Designing an antibody Fv against a TetR family regulator

A leucine on a helix of the target, a TetR family transcriptional regulator from an Actinomycetes bacterium, is ringed by hydrophobic side chains of the starting Fv. Every structure and outcome here is computed rather than measured.

Target: MIIVIEISYEGRHIQMKRRNIRQEMISGAINLLAERGVQGTSFAVVTEATDTPRGSIYHHFPGGKNELIEAAVASIGSVVKTLIDAVDVSSPIEVVEQFVGSWRALLLANNFASNCAVANVSLGAGDDDSLRDSAGGVFNDWRESLASAFERSGVDRDDAVDFADVCLAAVEGAMILGRASGSDDIFDALSRQLSKLVG

Starting Fv: VH: EVQLLESGGDLIQPGGSLRLSCAASGVTFDSYYMSWVRQAPGKGLEWVSIITGGGSSYYADSVKGRFTISRDNSKNTLYLQMHSLRAEDTAVYYCARYPSGRHKPVWGKGTTVTVSS VL: DIVMTQSPSFLSASVGDRVTITCRASQGVVLFVAWYQQKPGKAPKLLIQAFGNLQSGVPSRFSGSGSGTEFTLTISSLQPEDFATYYCQQTFSRPRTFGQGTKVEIK

In silico complex, binder last:
């Protein structure tokens, strides 16, 4: 059974609720997107993973597979944004270490079986403008949150934007390499070199 | 349904060696992050070691160099090889499957290691 | 190693009470804290994971909150089956250390 992740009105409160079928389907889709990409994420697989009748998925997502994928992208995008907004901003080095460490912790939590769901949607969208725009919007939100963290740590705006772009590109690349190798050792190099960059 | 069953706990003298096993059923073992956690009598939980699906292993400082975690995917079995045992290694040792995506953590029932003269 | 310090270490309470257990990390762990329940002679049971991947059997009276270095487990109305020892664990970095535990007993 897949249990829906729910962050409360303060963004830090996690609460179990009665079965919410729509949210369970969203959580299942996030996991499938991360593991298998867009092509490997179908209503049949989602309904099997959530133990729901296939007909009920059209009730919750009348816009079809794209509506489900967009909801999944928005949901994981918000969770990751909350992580970025929670990093310690006492110094630029601490921002790097907590941001890189958070990505590393996410990779380990998924047992190296997964890539970033948003990245997989971006790669797998093809010519689908709706899916590309959803993924792009989430990446833009993450970049702005990280740039804001660098600014609050004392970095001027122009450098903060550049640091955010470099750090995000680096952790996304490290997830790909980490999944391919079954090792998170590359994150040690990221932490060291990005800390030098911002320090 | 995944079940984990530890074995190999024993009474042993300081400096001795012991190998713990954790047999898994209800799942193919080969992609899961597996760990050992111990609990000394009357004390709290202490993380000991973890092995990733890719085979990388990590250890708490208190056991590094003395303990080796490994897995045999053909037997669905996790191992903890312990050498140079000390009195402070006395504990119940649990194996656990770390949570991933749609799978929750699973804990075994524990196996008891006692290190005493 | 990141040290997790729970308070209180021991708590006496009555059925129906609201119970709050606090866990403080020696370094920031962002949102990566989990909570476990353990009854005597039993393996620990996960109650709250960072971002809330819980078994359907965990009652809604349990909730977790916090970020950075301070985290709280709340039991909104204590039930007889909730008398146990509770542990926090940071899952941000290795080793994934546990707090020393909070024993909740009948008043």
């Amino acid at each position: 059974m897949i249990i829906v992740i729910e962050i409360s009105y303060e963004g830090r409160h996690i609460q179990m609720k009665r079965r919410n079928i729509r949210q369970e389907m969203i959580s299942g889709a996030i996991n499938l997107l991360a593991e298998r990409g867009v092509q490997g994420t179908s209503f049949a697989v989602v309904t099997e993973a959530t133990d729901t009748p296939r007909g009920s998925i059209y009730h919750h997502f009348p816009g079809g597979k794209n509506e489900l994928i967009e909801a999944a992208v928005a949901s994981i995008g918000s969770v990751v944004k909350t992580l970025i907004d929670a990093v310690d901003v006492s110094s630029p080095i601490e921002v790097v270490e907590q941001f890189v460490g958070s990505w590393r912790a996410l990779l380990l939590a998924n047992n190296f079986a997964s890539n970033c769901a948003v990245a997989n949607v971006s790669l797998g969208a093809g010519d689908d403008d709706s899916l590309r725009d959803s993924a792009g919007g989430v990446f833009n939100d993450w970049r702005e949150s990280l740039a804001s963290a660098f600014e609050r740590s004392g970095v001027d705006r122009d450098d903060a934007v550049d640091f955010a772009d470099v750090c995000l590109a680096a952790v996304e690349g490290a997830m790909i390499l980490g999944r391919a190798s079954g090792s998170d050792d590359i994150f040690d190099a990221l932490s060291r070199q990005l800390s030098k960059l911002v320090g | 349904e995944v079940q984990l069953l530890e074995s190999g706990g024993d009474l042993i003298q300081p400096g001795g060696s012991l190998r713990l096993s954790c047999a898994a059923s209800g799942v193919t073992f080969d992609s899961y992050y597996m760990s050992w956690v111990r609990q000394a009598p009357g004390k709290g939980l202490e993380w000991v070691s973890i092995i990733t699906g890719g085979g990388s292993s990590y250890y708490a400082d208190s056991v590094k160099g003395r303990f080796t975690i490994s897995r045999d995917n053909s037997k669905n079995t996790l191992y903890l090889q312990m050498h140079s045992l000390r009195a402070e290694d006395t504990a119940v040792y649990y194996c656990a499957r770390y949570p991933s995506g749609r799978h929750k953590p699973v804990w075994g029932k524990g196996t008891t290691v006692t290190v005493s003269s | 190693d990141i040290v997790m310090t729970q308070s209180p270490s021991f708590l006496s309470a009555s059925v129906g009470d609201r119970v709050t257990i606090t866990c403080r990390a020696s370094q920031g762990v962002v949102l990566f804290v989990a909570w476990y329940q353990q009854k005597p002679g039993k393996a620990p049971k996960l109650l709250i994971q960072a971002f809330g991947n819980l078994q359907s059997g965990v009652p809604s009276r349990f909730s977790g909150s916090g970020s950075g270095t301070e985290f709280t487990l709340t039991i909104s109305s204590l039930q007889p089956e909730d008398f146990a020892t509770y542990y926090c664990q940071q899952t941000f970095s290795r080793p994934r250390t546990f707090g020393q535990g909070t024993k909740v007993e009948i008043k």

That leucine is Leu83. Binder residues are marked VH or VL and numbered sequentially along each chain; unmarked residues are the target's. Each trial is compared with the parent sequence, the best design so far.

What would you predict for VH Tyr32 to Phe with VL Val30 to Ala?

Result: Expect much weaker binding. VL Val30 packs against Leu83, Ala86 and Gln98, while VH Tyr32 only grazes Asn111. Alanine may leave a gap, but the variant has no reliable pose to check.

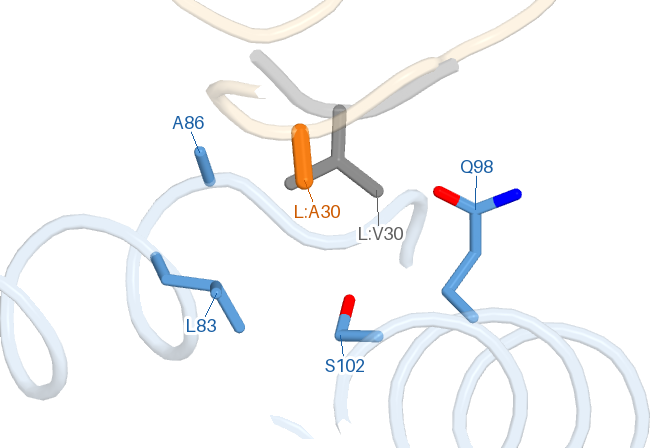
VL Val30 to Ala near Leu83, Ala86 and Gln98, with the old side chain gray, the new orange and target residues blue. Throughout, dashed lines are the polar contacts of just the one model drawn; only those that persist from model to model count as bonds in the text.

Is VH Ser56 to Thr with VL Val30 to Pro predicted to bind less well than the parent sequence?

Result: No, about as well. VH position 56 loses its faint touch on Gly182 and Ser183, and VL Pro30 retains only Gln98. The pose shifts and VH Tyr33 gains Phe112, perhaps compensating.

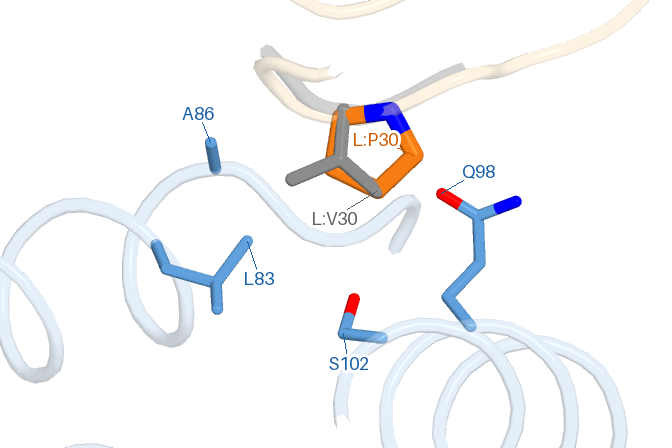
VL Val30 to Pro near Leu83, Ala86 and Gln98.

Is VH Arg102 to Trp with VL Val29 to Gln a predicted improvement or regression?

Result: A large regression. VH Arg102 only brushes Asn31, Glu35 and Ala49, and VL Val29 brushes Gln98. Such slight contacts do not explain why the variant lacks a dependable pose.

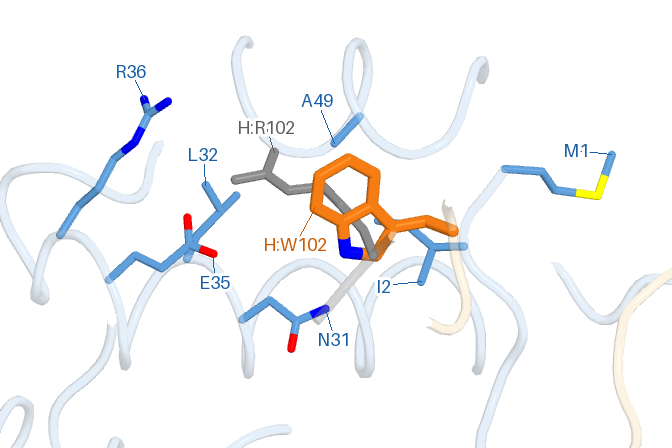
VH Arg102 to Trp, laid onto the parent pose, near Asn31, Glu35 and Ala49.

Are VL Leu31 to Pro and VL Gly52 to Ser expected to hurt binding?

Result: Yes, predicted binding suffers badly. VL Leu31 covers Thr82, Leu83 and Ala86, whereas VL Gly52 has no steady contact. No trustworthy pose emerges; proline may shorten the hydrophobic reach or distort the loop.

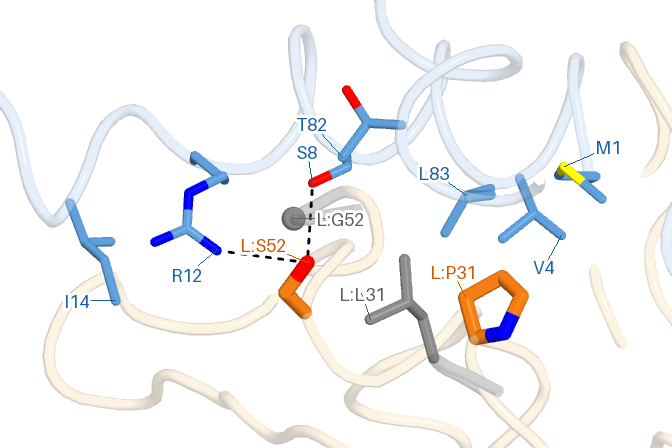
VL Leu31 to Pro and VL Gly52 to Ser near Thr82 and Leu83.

Does VL Val30 to Ala with VL Phe92 to Tyr raise predicted affinity?

Result: No, it falls sharply. VL Phe92 lies against Gln98, Gly101 and Ser102, where an added hydroxyl might not fit. However, VL Ala30 also appears in the first trial, which likewise lacks a convincing pose.

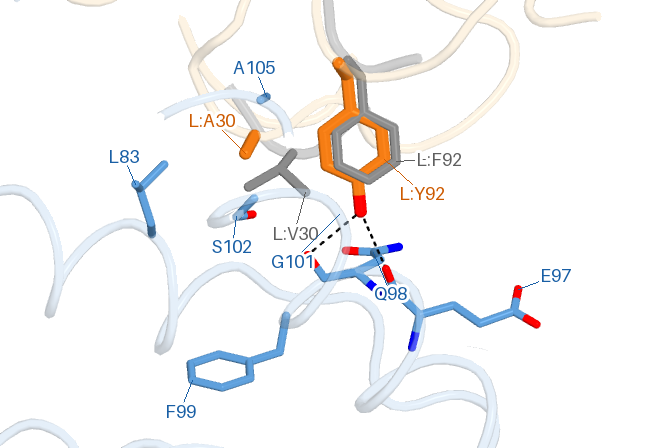
VL Phe92 to Tyr and VL Val30 to Ala near Leu83, Gln98, Gly101 and Ser102.

What would you predict for VL Leu31 to Gly with VL Arg94 to Phe?

Result: Expect far weaker binding. Glycine removes the side chain covering Leu83, and phenylalanine cannot make VL Arg94's salt bridge to Asp184. Relieving the like-charge approach to Arg104 apparently does not compensate, and the pose is uncertain.

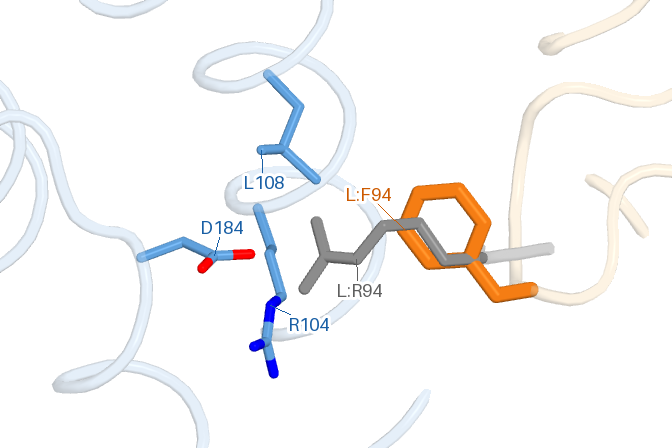
VL Arg94 to Phe near Arg104, Leu108 and Asp184.

Is VH Tyr58 to Arg with VL Ala50 to Leu predicted to bind less well?

Result: No, about equally well. VH Tyr58's hydrogen bond to Asp184 goes, and arginine finds no steady partner. VL Leu50 gains a light touch on Ile14. As the pose shifts, VL Arg94 gains packing against Leu108 and VL Gly28 loses its backbone hydrogen bond to Gln98, so the changes may cancel.

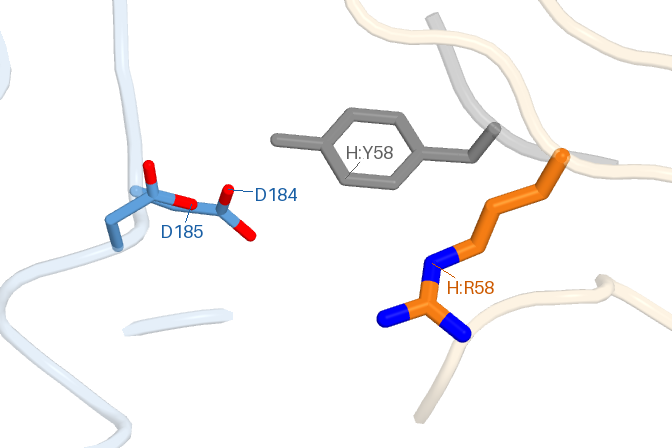
VH Tyr58 to Arg near Asp184 and Asp185.

Is VH Ser100 to Trp with VL Leu31 to Tyr a predicted improvement or regression?

Result: A regression. VH Ser100 skims Asn110 and Asn111, and VL Leu31 rests on the Leu83 patch. Either larger ring could crowd its site, though no reliable pose shows this.

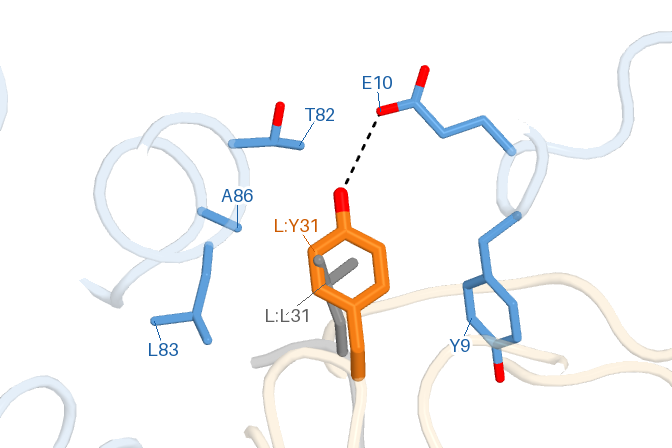
VL Leu31 to Tyr near Thr82, Leu83 and Ala86.

Are VH Tyr32 to Ser and VH Tyr58 to Lys expected to hurt binding?

Result: Yes, predicted binding suffers. VH position 32 still grazes Asn111, but VH Lys58 loses the Asp184 hydrogen bond. In the shifted pose VL Arg94 gains Leu108, while VL Val30 leaves Leu83 and Ala86, and VL Leu31 leaves Thr82. That loosening may matter more than the bond, whose loss is tolerated with arginine.

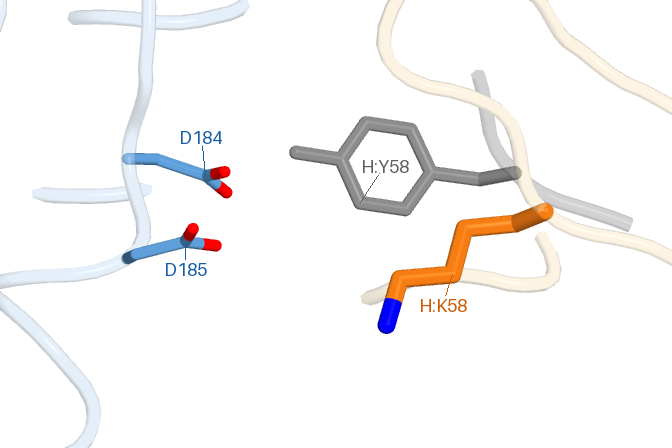
VH Tyr58 to Lys near Asp184 and Asp185.

Does VH Ser100 to Thr with VL Leu31 to His raise predicted affinity?

Result: No, it drops steeply. Threonine adds a methyl beside Asn110 and Asn111, while histidine brings polarity to the greasy Leu83 patch. The latter seems the likelier cause, but there is no credible pose.

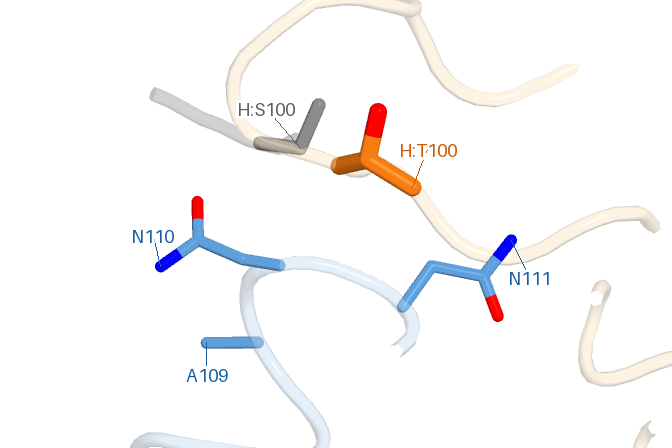
VH Ser100 to Thr near Ala109, Asn110 and Asn111.

What would you predict for VH Tyr58 to Ile with VL Leu31 to Phe?

Result: Expect much weaker binding, with no dependable pose. Isoleucine cannot hydrogen-bond to Asp184. Phenylalanine keeps VL position 31 hydrophobic, so leucine's shape may matter as well, although no trial changes it alone.

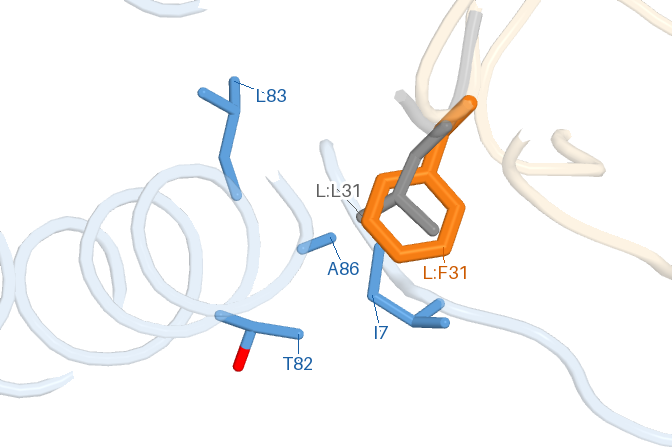
VL Leu31 to Phe near Thr82, Leu83 and Ala86.

Is VH Tyr33 to Gly with VH Arg102 to Asn predicted to bind less well?

Result: No, it is predicted to bind better, and becomes the parent sequence. VH Gly33 gives up packing against Leu108 and Asn111 but keeps the backbone hydrogen bond to Asn111. Where arginine made glancing contacts, VH Asn102 packs against Asn31 and hydrogen-bonds to it and to Gly28's backbone. The pose shifts, adding hydrogen bonds from VH Thr52 to Gly182's backbone and from VH Gly53's backbone to Asn111. The smaller residues may together allow a closer fit.

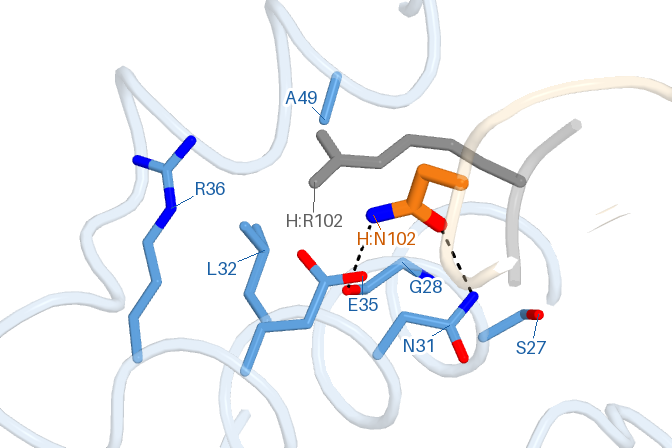
VH Arg102 to Asn near Gly28, Asn31, Glu35 and Ala49.

Is VH Gly53 to Pro with VL Asn53 to Met a predicted improvement or regression?

Result: An improvement, and both mutations join the parent sequence. VH Pro53 trades the backbone hydrogen bond to Asn111 for packing against Phe112. VL Met53 packs against Ile5, which asparagine only skims in the parent. VH Tyr32 settles against Asn111 and VH Gly54 gains a backbone hydrogen bond with Gly182, although VL Val30 and VL Leu31 leave Ala86. Both new side chains meet nonpolar partners, plausibly explaining the gain.

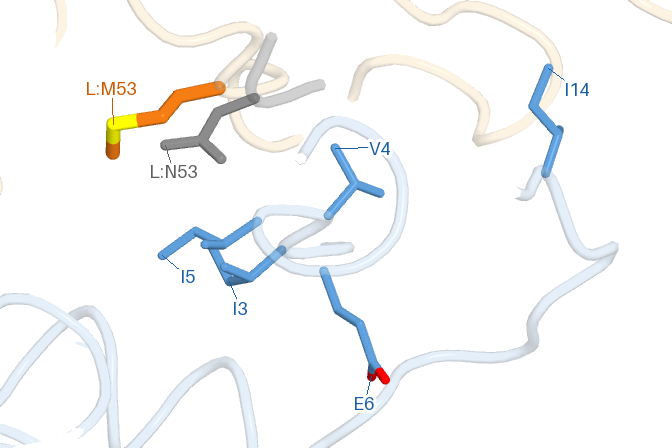
VL Asn53 to Met near Val4, Ile5 and Ile14.

Are VH Gly33 to Tyr and VL Phe92 to Gly expected to hurt binding?

Result: Yes, predicted binding suffers severely, and the pose is uncertain. Glycine removes the ring lying against Gln98 and Gly101. Tyrosine fits VH position 33 in the starting design, but may no longer have room beside Asn111.

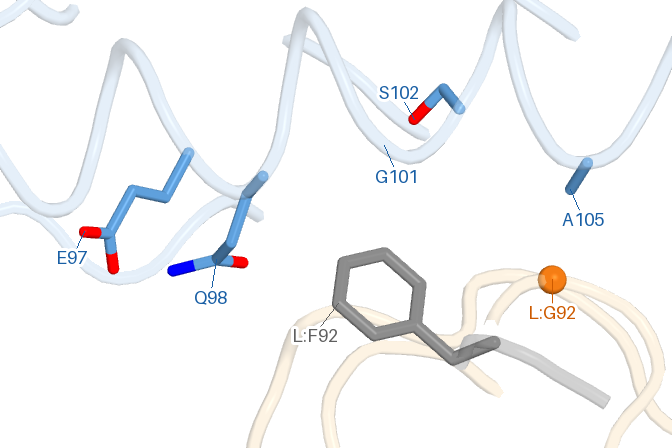
VL Phe92 to Gly near Gln98, Gly101 and Ser102.

Does VH Gly33 to Lys with VH Tyr98 to Phe raise predicted affinity?

Result: No, it falls greatly. VH Lys33 keeps the backbone bond to Asn111, packs against it and hydrogen-bonds to Leu108's backbone. However, VH Phe98 loses tyrosine's packing against Asn111, VH Tyr58 loses its hydrogen bond to Asp185, and VL Phe92 leaves Gln98. These losses may outweigh the new contacts.

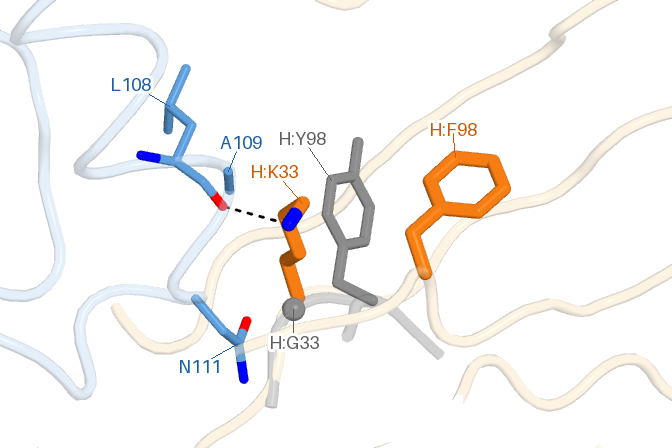
VH Gly33 to Lys and VH Tyr98 to Phe near Leu108 and Asn111.

The best design carries VH Tyr33 to Gly, VH Gly53 to Pro, VH Arg102 to Asn and VL Asn53 to Met. It has a confidently modelled interface and is predicted to bind far better than the start.

Final Fv: VH: EVQLLESGGDLIQPGGSLRLSCAASGVTFDSYGMSWVRQAPGKGLEWVSIITPGGSSYYADSVKGRFTISRDNSKNTLYLQMHSLRAEDTAVYYCARYPSGNHKPVWGKGTTVTVSS VL: DIVMTQSPSFLSASVGDRVTITCRASQGVVLFVAWYQQKPGKAPKLLIQAFGMLQSGVPSRFSGSGSGTEFTLTISSLQPEDFATYYCQQTFSRPRTFGQGTKVEIK

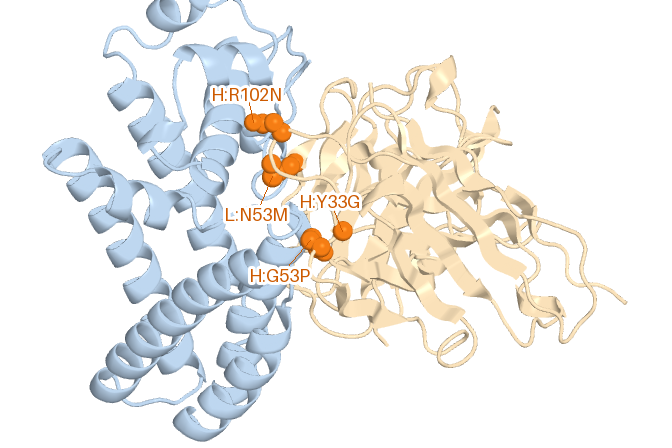
The final complex, with the target pale blue, the binder pale orange and changed side chains as orange spheres.

The predictions favor hydrophobic cover around Leu83 from VL Val30, VL Leu31, VL Phe32 and VL Phe51, with VL Phe92 against Gln98 and Gly101. They favor nonpolar partners for Ile5 and Phe112, from VL Met53 and VH Pro53, and a small amide at VH position 102 for Gly28 and Asn31. The best design also pairs VL Arg94 with Asp184 and surrounds Asn111 with VH Tyr32, VH Tyr98, VH Ser100 and the backbone of VH Gly33.

They disfavor replacing VL Leu31 or VL Phe92, placing alanine at VL position 30, and returning bulk to VH position 33 in the final pose. Because the mutations come in pairs, each single-position preference remains an inference.